Q: A glutamate stands out on this phage tail assembly chaperone (TAC), projecting from a helix into the CDR-H2 loop of an antibody Fv.

The target sequence is: MGKMGVTLELDRPRTLRYGMNALVKIEELTGKPISKLDLENISMKDLRTIVYGGLFHEDKSLTPEVVGNLIDEYSSMETVAEKLGKAMELAFGGGKSKRPAVKKNKEENGALTDS

The starting antibody is: VH: EVQLVESGAEVKKPGSSVKVSCKASGDTFSNSVISWVRQAPGQGLEWMGGIIPSFGSINYAQKFQGRVTITADESTSTAYMELSSLRSEDTAVYYCARESLFPLLLVMTSKNAYVWGQGTTVTVSS VL: QSALTQPASVSGSLGQSVTISCTGSSSDIGDLKYVSWYQQHPGKAPNLMIYDTTRYSGVSNRFSGSKSGNTASLTISGLQAEDEADYYCSSRASSSTWVFGGGTKLTVL

Backbone model:
């Protein structure tokens, strides 16, 4: 099913799914729409937030921190990254233009940030 | 664009060890699956193991358990594969390969989603 | 021994189509596994052509992949001389295992 989601084995089987409310939650917490996330260089904070957003539909008692603990105890980040990628492909794949991707602005690389 | 550059060819005696390096360009090394795949002359591809530097996870193919050690140095963006107790059948080309953590999302639009090194020829002869 | 079975060789004439099969157990090619196809010319590293059923960036639309049951297939249409190469399927459920088929030599007649 293209929009159903992907099972992630945690304390119990949970479903990763990226509907509108997941996208809104992720944007609120990361400060950017999912289409602007840099998947080639994503932070662990943003990665955890995306996983949390995908689980929220099923269990509104979760927090990003609790999700982090569930991953540590019952799974691994390598498994989670794989399942997350599949869930996003189901949600955004097949010619949709909103998939997360690396966006590079070469012209801006000469000015390091505040450091 | 990510590129992987491996260390140079080696000629080894049976019973010795070899350590091959794989240096990645760019800043995606830590969020990568770095795998080692070998190919004996005239033979197919054989996965040896892999590492995800940012997660600290390492996995080995059962066939090589106990003989292979895979490590990574994030500060130099370099992965290493060391194979011990070499035999003549270990003569092969040794490739490193990089896969992004999200290949399904990236393979259509990014040539960085999968990158292979040029291969390192290791010859084991007496 | 490879857990993924490919024919040792296939051939086709210029301009025709060929299909290379890759068969394994349900644990090797099931819904949780990603099956990929690599092209390798003599003396060169493998190149990814198809990841699961998605064409890799820059790969010609003459290459297509499909998967049904325990079989994955690579189809190459409009055969050209440069398509003559070895082709490998591979399968992985996660970053912890990666299995290659034995390879198929494609000869373009």
């Amino acid at each position: 099913m293209g929009k159903m989601g992907v099972t992630l084995e945690l304390d119990r089987p949970r479903t990763l799914r990226y509907g509108m409310n997941a996208l809104v939650k992720i944007e609120e917490l990361t400060g950017k729409p999912i289409s602007k996330l840099d998947l080639e260089n994503i932070s662990m904070k943003d990665l955890r937030t995306i996983v949390y957003g995908g689980l929220f539909h099923e269990d509104k008692s979760l927090t990003p921190e609790v999700v982090g603990n569930l991953i540590d105890e019952y799974s691994s980040m390598e498994t989670v990254a794989e399942k997350l990628g599949k869930a996003m492909e189901l949600a955004f794949g097949g010619g949709k233009s909103k998939r997360p991707a690396v966006k590079k602005n070469k012209e801006e690389n000469g000015a390091l940030t505040d450091s | 664009e990510v590129q992987l550059v491996e260390s140079g060819a080696e000629v080894k005696k049976p019973g010795s060890s070899v350590k091959v390096s794989c240096k990645a360009s760019g800043d995606t090394f830590s969020n990568s699956v770095i795998s080692w795949v070998r190919q004996a002359p005239g033979q197919g591809l054989e996965w040896m193991g892999g590492i995800i530097p940012s997660f600290g996870s390492i996995n080995y193919a059962q066939k090589f358990q106990g003989r292979v050690t895979i490590t990574a140095d994030e500060s130099t963006s370099t992965a290493y594969m060391e194979l011990s107790s070499l035999r003549s059948e270990d003569t092969a080309v040794y490739y490193c390969a990089r896969e992004s953590l999200f290949p399904l999302l990236l393979v259509m639009t990014s040539k960085n989603a999968y990158v292979w090194g040029q291969g390192t020829t290791v010859t084991v002869s007496s | 021994q490879s857990a993924l079975t490919q024919p040792a060789s296939v051939s086709g004439s210029l301009g025709q189509s060929v299909t290379i099969s890759c068969t394994g157990s349900s644990s090797d090619i099931g819904d949780l596994k990603y099956v990929s196809w690599y092209q390798q010319h003599p003396g060169k590293a493998p190149n990814l052509m198809i990841y699961d059923t998605t064409r890799y960036s820059g790969v010609s639309n003459r290459f297509s992949g499909s998967k049904s049951g325990n079989t994955a297939s690579l189809t190459i249409s409009g055969l050209q001389a440069e398509d003559e190469a070895d082709y490998y399927c591979s399968s992985r459920a996660s970053s912890s295992t990666w299995v290659f088929g034995g390879g198929t030599k494609l000869t373009v007649l």

How do they meet?

A: That glutamate, E78, hydrogen-bonds to H:S57 and H:N59. H: and L: mark the heavy and light chains, target residues have no prefix, and numbering is sequential along each chain. Nearby, H:F55 and H:F102 lie against largely nonpolar surface, while H:R98 forms a salt bridge with E40. Every structure and binding outcome here comes from computation, not experiment.

Q: If L to V at position H:104 is the only change, does binding stay the same?

A: No, it is predicted to decrease, so the starting design stays. Leucine rests against K86 and E89, whereas the valine variant yields no reliable pose. Valine may be too short to reach that helix.

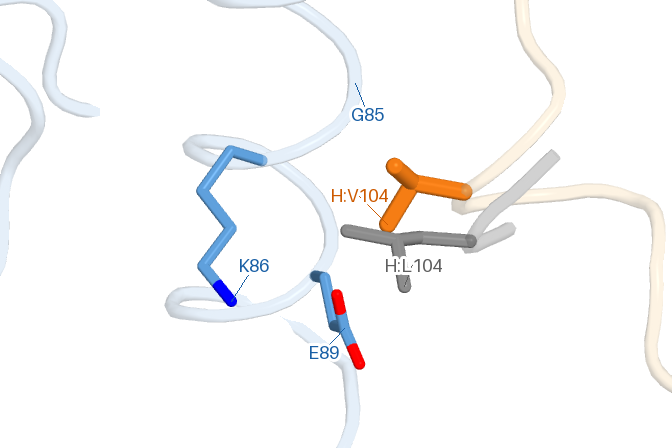
L to V at position H:104 near K86 and E89, with the old side chain gray, the new one orange and target residues blue. In every panel, a dashed line is a polar contact in that particular model; the text goes by what most predictions agree on, which may be fewer bonds.

Q: Would skipping the combination of L to E at position L:32 and S to Y at position L:95 mean missing a better binder?

A: Yes, predicted binding improves greatly, making this the best design so far. Serine only grazes E78, but tyrosine lies along E78, A81 and E82, with a backbone hydrogen bond to E82. L:32 stays marginal, brushing K86 as either residue. The pose shifts so that H:N31 hydrogen-bonds to N41 and H:F102 reaches G85, while H:I52 eases off E78. Tyrosine looks the likelier contributor, though this variant cannot separate the replacements.

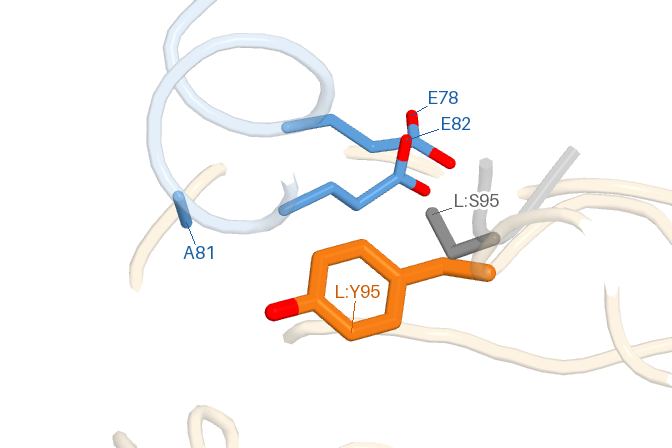
S to Y at position L:95, beside E78, A81 and E82.

Q: Does F to Y at position H:102, with Y to R at position L:95, compromise recognition?

A: Yes, predicted recognition suffers badly, and no dependable pose emerges. H:F102 normally sits among L39, L47, A81, L84 and G85, where burying a hydroxyl could be costly. The ring at L:95 disappears too, so either replacement could be responsible.

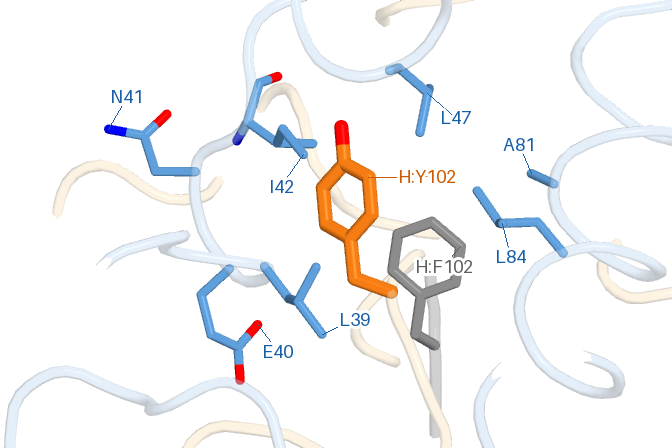
F to Y at position H:102, overlaid on the earlier pose near L39, L47 and L84.

Q: Where does F to I at position H:55, plus S to H at position H:57, land relative to the best design so far?

A: Far below it in predicted binding, with the pose unresolved. The phenylalanine spans M44, L47, M77, E78 and A81, and the serine just brushes E78. Isoleucine may cover too little, or histidine may crowd the glutamate.

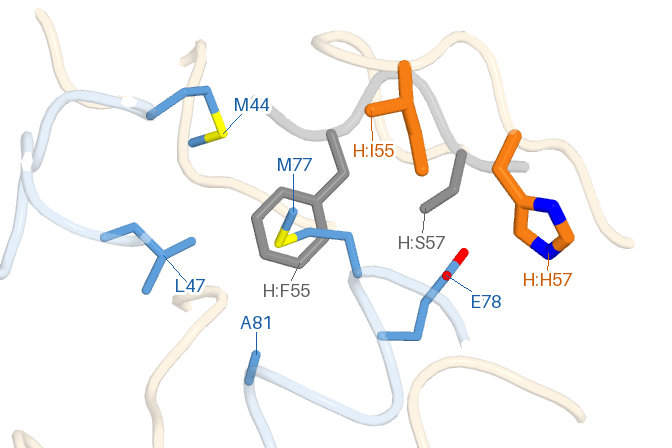
F to I at position H:55 and S to H at position H:57, near M44, M77 and E78.

Q: Briefly: Y to R at position L:95 alone, and binding?

A: The prediction is a large loss. Arginine touches E78 and E82 but forms no salt bridge, and it gives up A81 and the backbone hydrogen bond. In the shifted pose, H:I52 and L:S96 engage E78, while H:N31 leaves N41 and H:F102 leaves G85. A complementary charge apparently cannot substitute for the ring's fit.

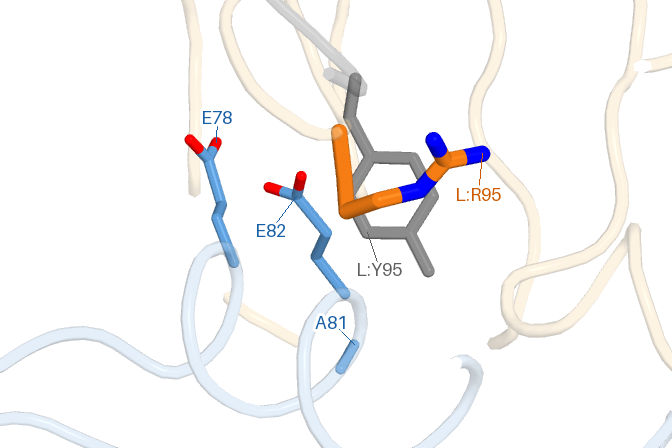
Y to R at position L:95, beside E78, A81 and E82.

Q: Tell me what Y to N at position L:95 does to affinity.

A: It sharply lowers the expected affinity. Of tyrosine's partners, asparagine keeps only E78, probably because it is too small to span the patch. The N41 and G85 contacts vanish again, although H:I52 gains E78 and H:L106 gains L39.

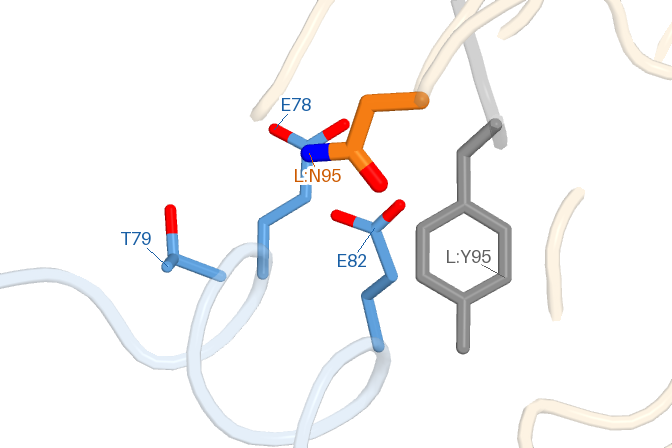
Y to N at position L:95 near E78 and E82, with the old binder overlaid on the new pose.

Q: If Y to W at position L:95 is the sole difference, is binding unchanged?

A: No, modelled binding falls steeply. Tryptophan also keeps only E78. The pose moves, H:N31 loses N41, and H:S57 takes over from H:N59 in hydrogen-bonding to E78. Aromatic character seems insufficient without tyrosine's particular shape, so L:Y95 stays.

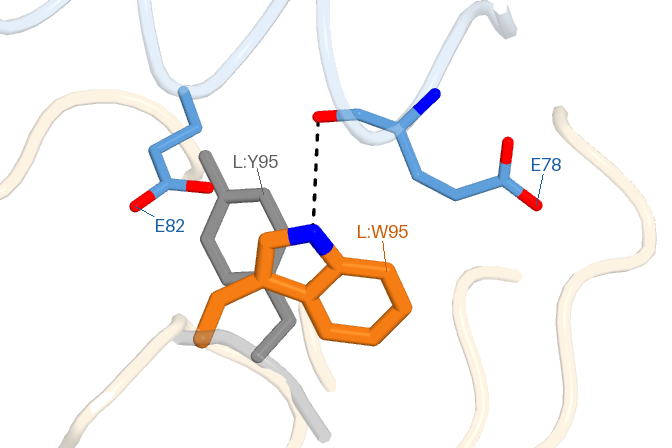
Y to W at position L:95, beside E78 and E82.

Q: Would I miss a better binder by omitting the variant with N to R at position H:59 and L to K at position H:105?

A: No, predicted binding declines heavily. Arginine turns the hydrogen bond with E78 into a salt bridge. Lysine stays against E89 and adds a backbone hydrogen bond, but loses leucine's contact with M88. As the pose shifts, H:L104 picks up M88 and H:V107 meets the target's V102, while H:F102 leaves G85, H:L106 leaves E40 and the N41 hydrogen bond breaks. The new polar contacts may not repay that disruption, though neither replacement can be blamed alone.

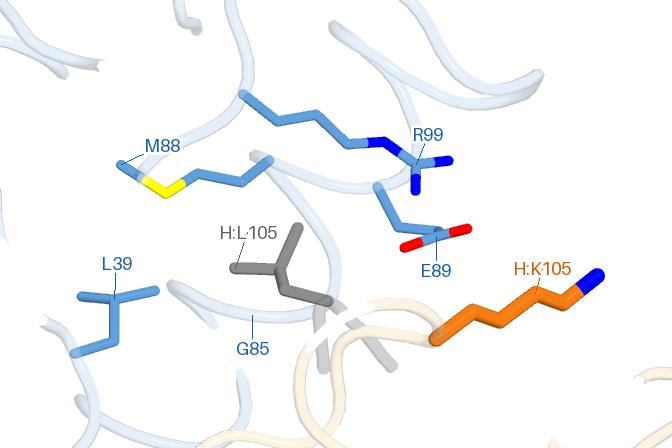
L to K at position H:105, near L39, M88 and E89.

Q: Is recognition affected by N to F at position H:31 together with Y to P at position L:95?

A: Yes, it is predicted to be severely compromised, and there is no trustworthy pose to inspect. H:N31 ordinarily hydrogen-bonds to N41 and the backbone of I42, which a phenylalanine side chain cannot do. Proline removes the tyrosine ring and constrains the loop. Both could plausibly hurt.

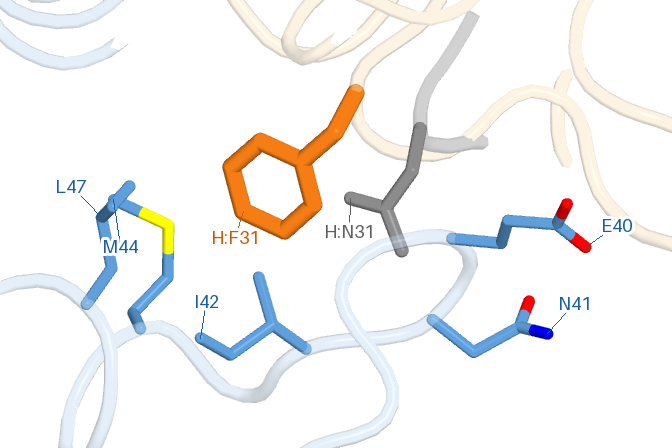
N to F at position H:31, near E40, N41 and I42.

Q: In short: S to G at position H:57, and binding?

A: Computed binding is much weaker, with no settled pose. Serine only skims E78 in the best design so far, so its contacts don't explain the size of the loss. Glycine might make CDR-H2 too flexible.

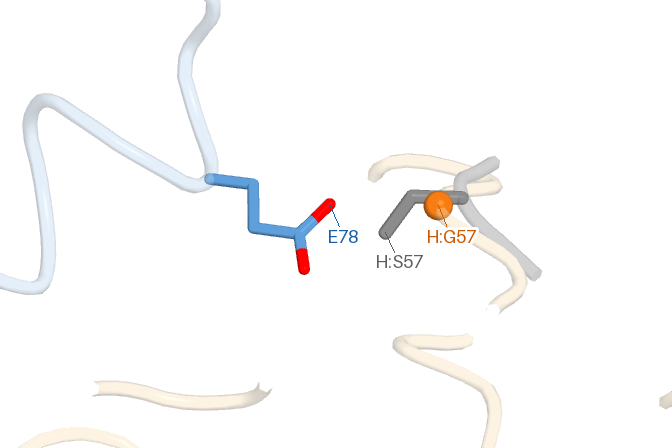
S to G at position H:57, overlaid on the earlier pose beside E78.

Q: Where does F to M at position H:102 land?

A: Far below the best design so far in predicted binding, and its placement is uncertain. Methionine is nonpolar too, but its flexible chain probably fills the space among L39, L47, A81, L84 and G85 less well than a flat, rigid ring.

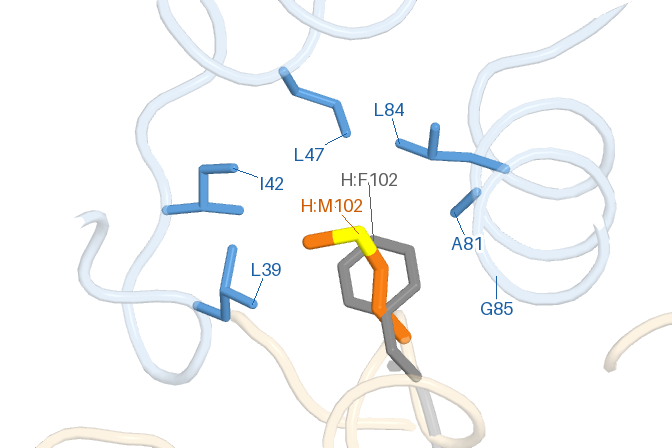
F to M at position H:102, among L39, L47, A81 and L84.

Q: Tell me how S to M at position H:54 affects affinity.

A: It raises predicted affinity, and this becomes the best design so far. Serine hardly reaches M44, whereas methionine settles against S43 and M44, plausibly extending the nonpolar contact beside H:F55. The pose adjusts, and H:S57 hydrogen-bonds to E78. H:N31 trades its hydrogen bond with N41 for packing against E40 and I42.

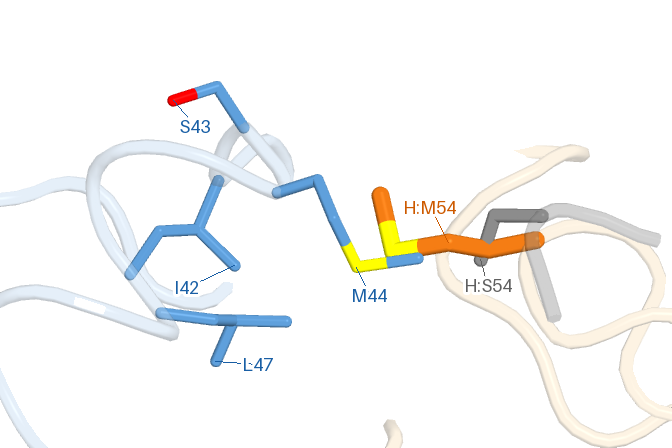
S to M at position H:54, near S43, M44 and L47.

Q: If I to H at position H:52 and S to H at position L:94 are the only differences from that design, does binding hold steady?

A: No, it is predicted to drop greatly, so neither is kept. The heavy-chain histidine presses on E78, which isoleucine only grazes. The light-chain histidine finds no steady partner, where serine brushes E82. The pose shifts, bringing H:L104 onto K86 and H:L105 onto E89, but H:S57 stops packing against E78, and H:S100 and H:S110 lose hydrogen bonds to E40. Extra bulk near the helix may pull the antibody away from that loop.

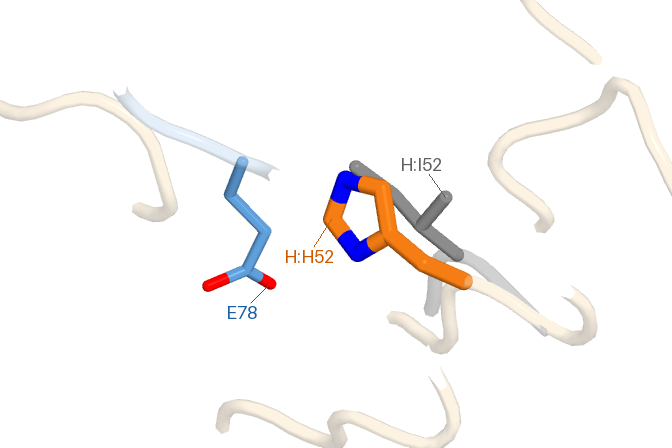
I to H at position H:52, beside E78.

Q: Would leaving out L to E at position H:104 mean missing a better binder?

A: Yes, keep it, as it is predicted to bind better. Leucine here rests only on E89. Glutamate retains that contact, adds G85 and hydrogen-bonds to the backbone of K86. With the shifted pose, H:L105 meets E89 and L:Y34 hydrogen-bonds to it, though H:S110 releases E40. Since E89 is also acidic, reach and hydrogen bonding seem likelier explanations than charge, which fits the loss with the shorter valine.

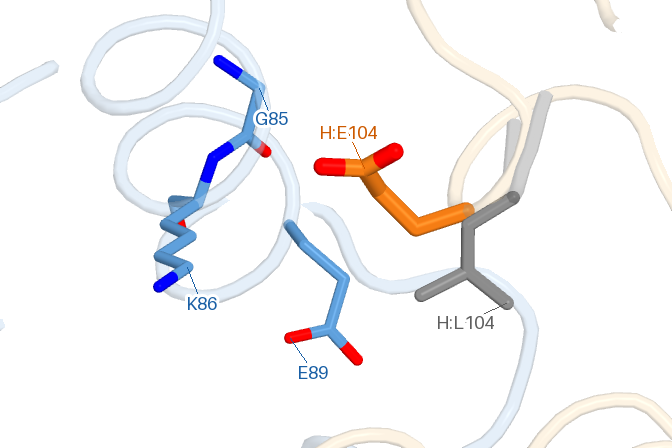
L to E at position H:104, beside G85, K86 and E89.

Q: Which design ranks highest overall?

A: The one carrying H:M54, H:E104, L:E32 and L:Y95. It is predicted to bind far better than the start, with a confidently modelled interface.

Its sequence is: VH: EVQLVESGAEVKKPGSSVKVSCKASGDTFSNSVISWVRQAPGQGLEWMGGIIPMFGSINYAQKFQGRVTITADESTSTAYMELSSLRSEDTAVYYCARESLFPELLVMTSKNAYVWGQGTTVTVSS VL: QSALTQPASVSGSLGQSVTISCTGSSSDIGDEKYVSWYQQHPGKAPNLMIYDTTRYSGVSNRFSGSKSGNTASLTISGLQAEDEADYYCSSRASYSTWVFGGGTKLTVL

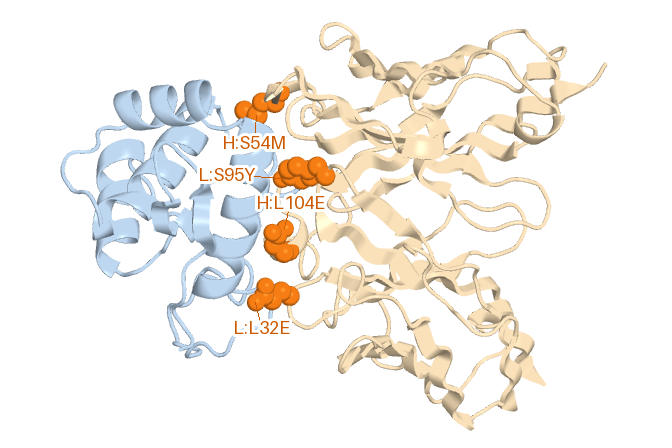
The final complex, with the target pale blue, the antibody pale orange and side chains that differ from the start as orange spheres.

Q: What does this target want from a binder?

A: The predictions favor nonpolar cover for the surface around M44, L47, A81 and L84: phenylalanine at H:102, methionine at H:54 and probably phenylalanine at H:55. Along the helix, they favor tyrosine at L:95 across E78, A81 and E82, and glutamate at H:104 near K86, with H:L105 against M88.

Polar contacts surround this core. H:S57 and H:N59 hold E78, H:R98 and H:S100 hold E40, and H:N31 bonds to the backbone of I42.

The predictions disfavor valine at H:104, glycine at H:57, methionine at H:102, and arginine, asparagine or tryptophan at L:95. The other losing replacements appear only in pairs, so their individual costs are uncertain. Although the site is rich in glutamate, every variant adding arginine or lysine ranks far lower, which suggests choosing side chains for fit before charge.